Scientist: What sort of surface does this small helical binder cover on its target, a bacterial PPC domain-containing protein?

Colleague: It covers the end of a helix, the neighbouring loops and strands, and the C-terminal tail, a patch where lysines lie among aromatic side chains. The structures and binding outcomes here all come from computation, and none is measured.

Scientist: The target sequence is MEIKEIQKSVFSVRLVKEEEVIQSFTQWASDQKIGFASFQAIGALKEVELGYYDLHKKTFLKKIFKDDLELLSGLGNISWVESKTPFVHFHASLGQRDYAVIGGHVFSAKVAVAFECFVTVYPVKVFKKDDPDIGLKVWNLENCQIF

The starting binder is SVELYARLAAGLDQVRQALQAAGGGSPALRKRVEDKQDNLQFIADVRRLRPGPDPNPAQAREARRQVRELIAQVEAQADDPDTQQAIANLEGVL

The predicted pose of the binder on its target:
Amino acid sequence: MEIKEIQKSVFSVRLVKEEEVIQSFTQWASDQKIGFASFQAIGALKEVELGYYDLHKKTFLKKIFKDDLELLSGLGNISWVESKTPFVHFHASLGQRDYAVIGGHVFSAKVAVAFECFVTVYPVKVFKKDDPDIGLKVWNLENCQIF
Amino acid sequence: SVELYARLAAGLDQVRQALQAAGGGSPALRKRVEDKQDNLQFIADVRRLRPGPDPNPAQAREARRQVRELIAQVEAQADDPDTQQAIANLEGVL
């Protein structure tokens, strides 16, 4: 993982082949105290575990795609589920060999070729809270303090 | 000099440790103290890792106010000597 702060609170991030995206960003957020961030990326991923949230069952349908896929758009954010547990929320649109597009919530993904990302870090720590109506944790924006 | 959030975090950590050792306060109060200590420490760590300007007067007043409010809750529920000493030490940092 290569990281450069290119301006105040804006980072360029590059992952190399075989690095896992979710774990790498989770570790970075923990080590560097990234309280709240947005990011976007392009590249190529493999061994991607995608999820689709079934609201009626309140469960994820999951599938692993082992082939190399073009990361057409990776969009995400970083927030915290508890004081020491960052949460990397990452959705992707992925191009297949035949140019068909798949996508969803990314549970895990390895870099197949390259991964190039811009991250904007905000001066706040945002926690997630349970939303029982949807069965997921969502941002708690009412109880955050800007610093 | 020692940064404000770092001073408040260190003082509140002493209160947290004293409550834990004495079994003082309700579980909900101990959690509120732990959460506030964690938050102050997080801010102190961010400011150490990525330095910026000092907190403005309004930020400083709000940080101190929240700690004073929490001290009052601890005083209402815990009277053991070690917790009272930790409170006194923290009040001296405010």

How do they meet?

Colleague: Mostly through the binder's second helix and the loop after it. Binder F42 sits among several target residues, with I43 and V46 against target F147. Binder D45 forms a salt bridge with target K33, and D38 hydrogen-bonds to target S83. Each trial is compared with the parent, meaning the best design so far.

Scientist: Trial 1 is F42N. That phenylalanine rests against target K33, G35, W80, K125 and F147. What does asparagine do there?

Colleague: Predicted affinity falls sharply, and the binder has no reliable placement. The ring probably fills a hollow lined by aromatics and the hydrocarbon stems of lysines, which a short polar amide would cover poorly.

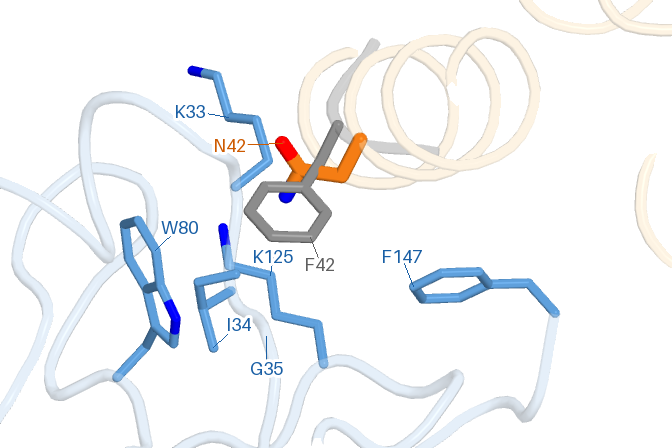
F42N is overlaid on the parent's pose near target K33, W80, K125 and F147, with the old side chain gray, the new one orange and target residues blue. Here and below, any dashes link polar atoms that lie close in one sampled model; the discussion ignores those that don't recur across predictions.

Scientist: Trial 2 is V46A, one helical turn along, where valine touches target K33 and F147. How does it fare?

Colleague: It is predicted to stabilize the complex and becomes the parent. Alanine keeps only the F147 contact. Binder R47 now reaches F147 too, and Q59 hydrogen-bonds to the backbone of target I146, while F42 loses F147 and D45 loses its salt bridge. Alanine suits helices, and its smaller size may let this one settle closer to the target's tail.

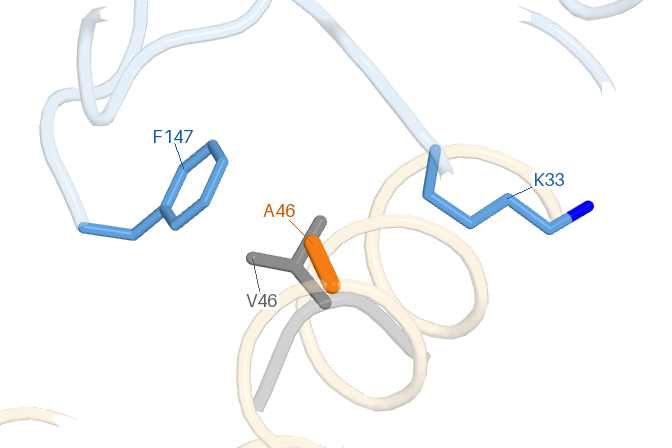
V46A is shown with target K33 and F147.

Scientist: Trial 3 is F42S. In this parent, the ring contacts target K33, I34, G35, W80 and K125. What happens?

Colleague: The edit is predicted to destabilize the complex severely, leaving the pose uncertain. Serine, like asparagine, probably leaves the ring's space largely empty.

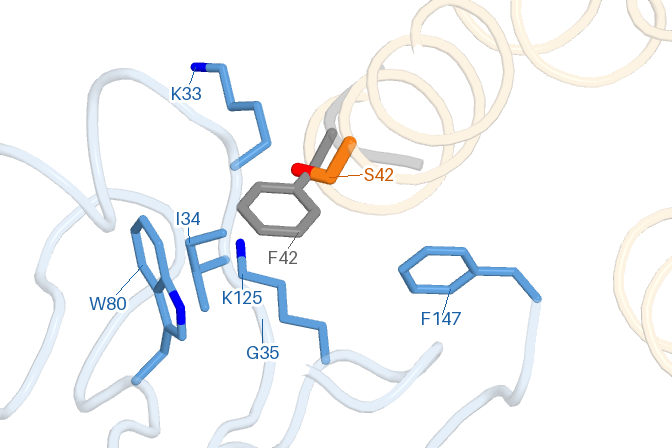
F42S is superimposed on the parent's pose beside target K33, I34, G35, W80, K125 and F147.

Scientist: Trial 4 combines F42M/R47Q/R50L. Besides F42 in its hollow, this involves R47, against target F147, and R50, a loop residue that touches target F11 and hydrogen-bonds to the backbone of Q32 and K33. And the result?

Colleague: A large fall in predicted affinity, with no dependable pose. Methionine is hydrophobic but lacks a flat face, and leucine's side chain cannot donate hydrogen bonds. Either could matter, as could R47Q, but their effects cannot be separated.

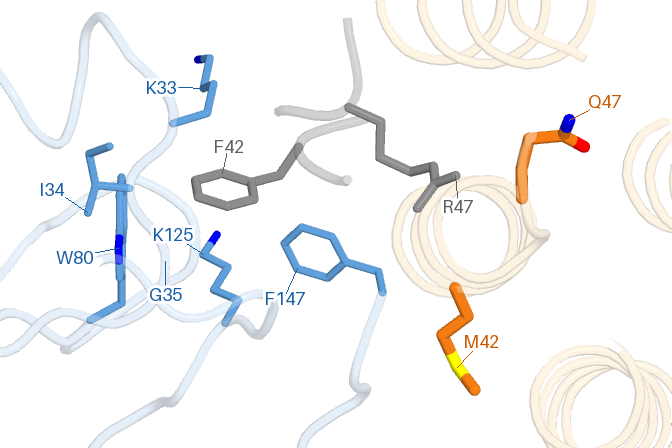
F42M and R47Q are laid over the parent's pose near target K33, W80, K125 and F147.

Scientist: Trial 5 is R50Y. What comes of putting tyrosine where arginine meets target F11, Q32 and K33?

Colleague: Predicted affinity falls steeply. Tyrosine still bonds to the Q32 backbone but loses K33 and F11. Binder P51 also loses its backbone hydrogen bond to target K8, and R47 leaves F147. New contacts from binder F42, P55 and Q59 to the tail do not compensate. Arginine's branched tip may serve the carbonyls at the end of the target helix better than a single hydroxyl can.

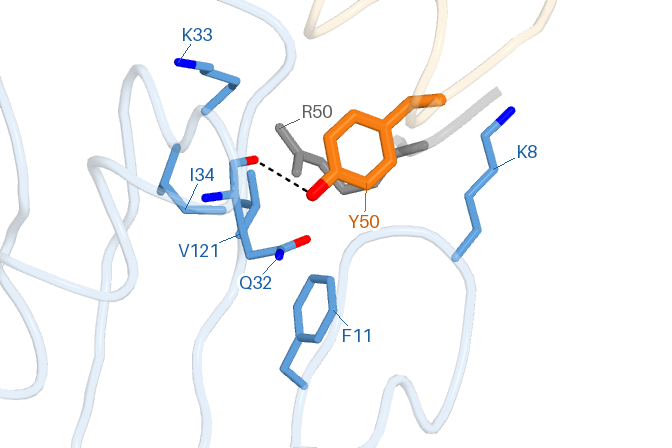
R50Y appears with target K8, F11, Q32, K33, I34 and V121.

Scientist: Trial 6 is A63V, in the binder's third helix, where alanine only grazes target Q145. What is the effect?

Colleague: Predicted affinity is essentially unchanged, so the parent stays. Valine makes no lasting target contact, which suggests this position is peripheral.

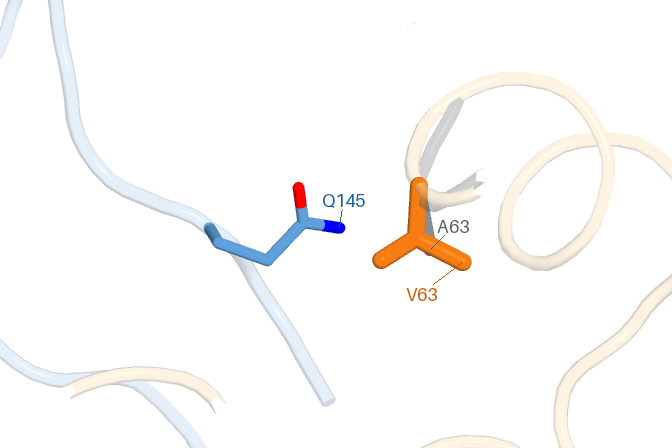
A63V is shown beside target Q145.

Scientist: Trial 7 is K36L/R50K/A63K. Binder K36 and A63 both brush target Q145, while R50 has its contacts with F11, Q32 and K33. How does the set do?

Colleague: It is predicted to destabilize the complex greatly, and no trustworthy pose emerges. Lysine retains the charge at position 50 but not arginine's spread of hydrogen-bond donors. That would fit the tyrosine result, although the other two edits may contribute.

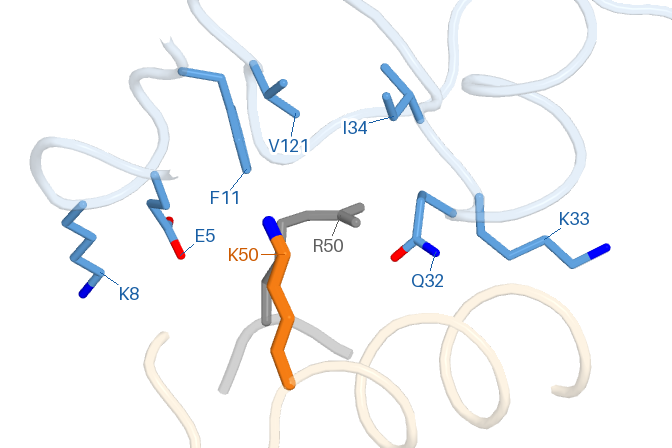
R50K is drawn near target E5, K8, F11, Q32, K33, I34 and V121.

Scientist: Trial 8 is D35E. This second-helix aspartate is just within reach of target S83. What does a longer acid do?

Colleague: It leaves predicted affinity about level and is not kept. Glutamate has no persistent target contact, so the faint one with S83 probably contributes little.

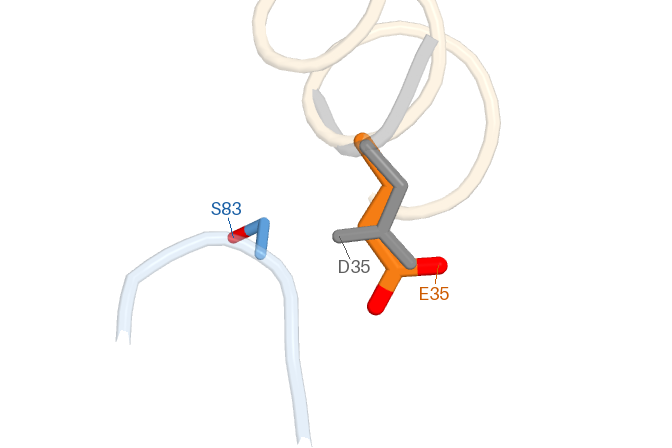
D35E is pictured with target S83.

Scientist: Trial 9 is D35Q/L49K/A63E. Binder D35 and A63 skim target S83 and Q145, respectively, and L49 lies against target Q32 and K33. What is the prediction?

Colleague: Predicted affinity falls a long way, and the binder's position becomes unclear. L49K is a plausible cause, since it replaces a nonpolar contact with a positive charge beside target K33. It is not tested alone, though.

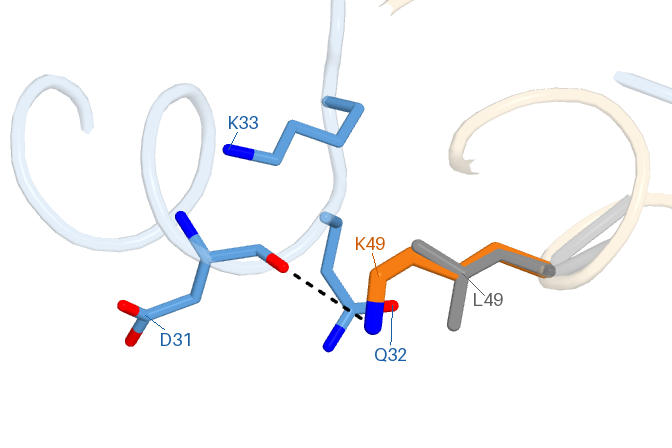
L49K is shown next to target D31, Q32 and K33.

Scientist: Trial 10 is D35N, removing the charge from that light contact with target S83. How does it compare?

Colleague: The predicted stability of the complex hardly moves, and the parent stands. Asparagine brushes S83 much as aspartate does, so the charge seems dispensable.

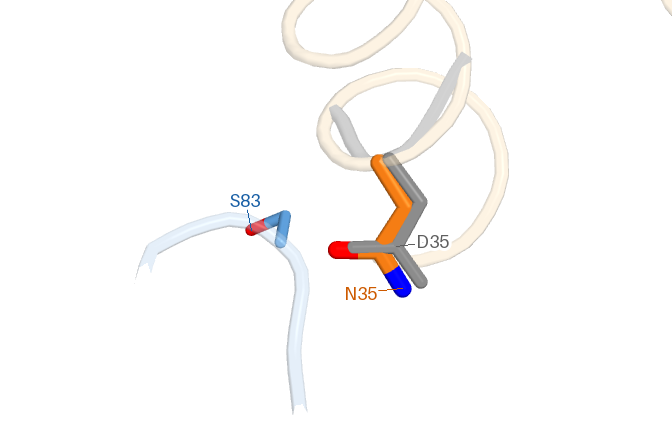
D35N appears beside target S83.

Scientist: Trial 11 is F42D, putting an acid where the ring meets target K33, I34, G35, W80 and K125. What follows?

Colleague: Predicted affinity falls drastically, with no credible pose. Despite the nearby lysines, aspartate fares like asparagine and serine. The site seems to need nonpolar bulk, and burying a carboxylate is costly.

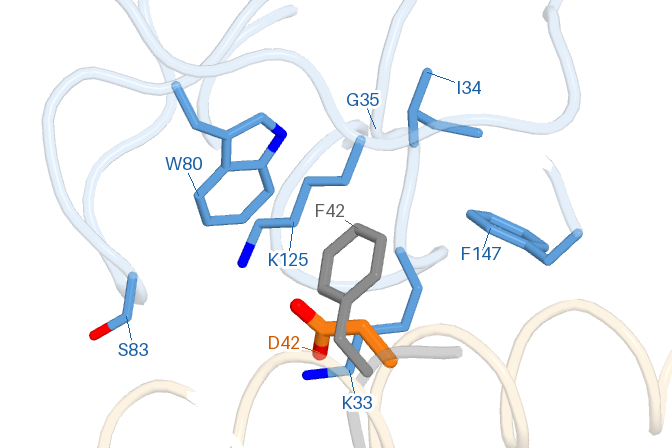
F42D is overlaid on the parent's pose among target K33, I34, G35, W80, S83, K125 and F147.

Scientist: Trial 12 is K36I/Q37R/I43M, all in the second helix. K36 grazes target Q145, Q37 has no regular target partner, and I43 touches target F147. Where does that leave things?

Colleague: The set is predicted to destabilize the complex, though less than the earlier losses. Neither I36 nor R37 holds a target contact. M43 reaches both Q145 and F147, and binder F42 regains F147, so the contacts do not explain the decline.

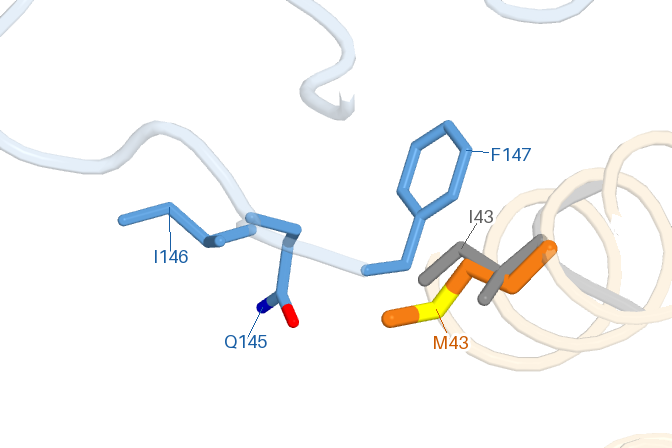
I43M is shown with target Q145, I146 and F147.

Scientist: Trial 13 is D45E/Q59F/E62D. Binder D45 rests on target K33. In the third helix, Q59 bonds to the backbone of target I146, and E62 makes no consistent contact. What do these do?

Colleague: Predicted affinity rises, and all three carry into the new parent. E45 forms a salt bridge with K33, F59 lies against Q145 and F147, and D62 just reaches Q145. Binder P55 also settles onto target P123, I146 and F147. The longer acid may reach the lysine more easily, and the ring may help cover the tail, but no single edit can take the credit.

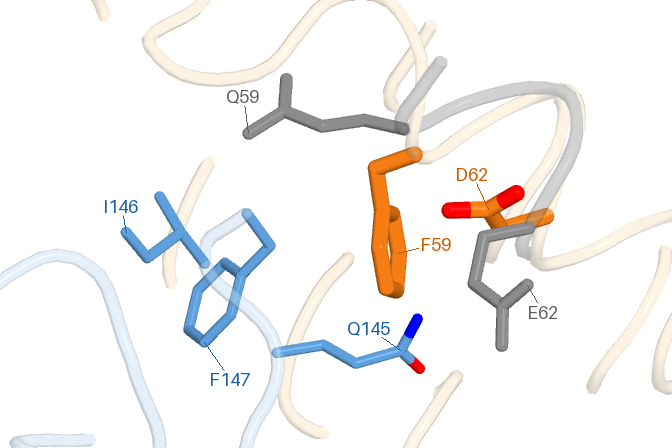
Q59F and E62D are drawn alongside target Q145, I146 and F147.

Scientist: Trial 14 is I43L, swapping one isomer for another against target F147. What changes?

Colleague: It is predicted to destabilize the complex substantially. Leucine still touches F147, and binder D62 gains a hydrogen bond to target Q145, so the contacts offer no explanation. Isoleucine's branch near the backbone may give a fit that leucine misses. That would be consistent with the loss in the trial containing I43M.

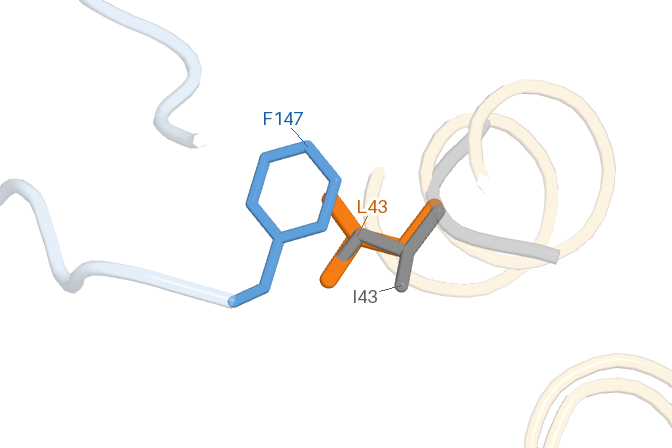
I43L is shown against target F147.

Scientist: Trial 15 is K36Y/E45D/F59Q. K36 now has no steady partner, E45 pairs with target K33, and F59 covers target Q145 and F147. How does this compare?

Colleague: Predicted affinity holds roughly steady, and the parent is retained. D45 touches K33 without the salt bridge, Q59 only skims I146 and F147, and binder P55 loses its target contacts. Meanwhile, Y36 lies against Q145 and hydrogen-bonds to it, binder N39 also bonds to Q145, and I43 touches it. These gains may offset the losses, or the two reverted positions may matter less than their contacts suggest.

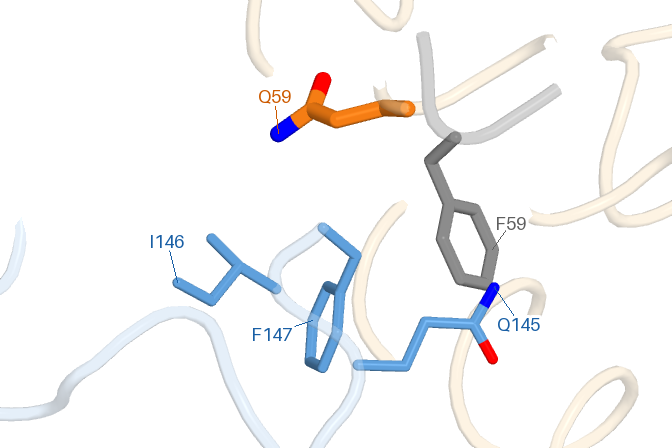
F59Q appears with target Q145, I146 and F147.

Scientist: Which design is best overall?

Colleague: The one from trial 13, carrying D45E/V46A/Q59F/E62D. Its predicted affinity exceeds the starting binder's, and its interface is confidently modelled.

Its sequence is SVELYARLAAGLDQVRQALQAAGGGSPALRKRVEDKQDNLQFIAEARRLRPGPDPNPAFARDARRQVRELIAQVEAQADDPDTQQAIANLEGVL

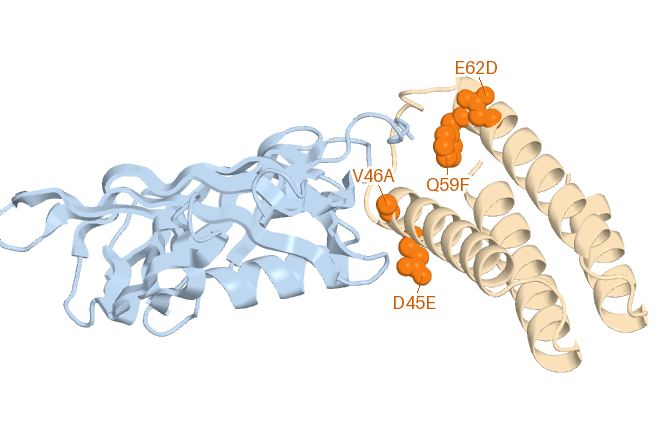
The whole final complex is shown with the target pale blue, the binder pale orange and the side chains that differ from the start as orange spheres.

Scientist: So what does this target want from a binder?

Colleague: The predictions favor phenylalanine at binder position 42, among target K33, W80 and K125, and arginine at 50, bonding to the backbone of target Q32 and K33. Against target F147, they favor isoleucine at 43 and a small alanine at 46. Binder L49 beside target K33, D38 at S83 and P51 at K8 also persist, though none is tested alone.

The tail seems to allow alternatives. The best design holds it with binder P55, N56, F59 and Q66, alongside E45 pairing with target K33, but a version with Y36, D45 and Q59 is predicted to do about as well. Binder positions 35 and 63 tolerate the modest single edits tried.

The predictions argue against small polar or acidic residues at 42, tyrosine at 50 and leucine at 43, and more tentatively against other replacements for R50 or a positive charge at 49.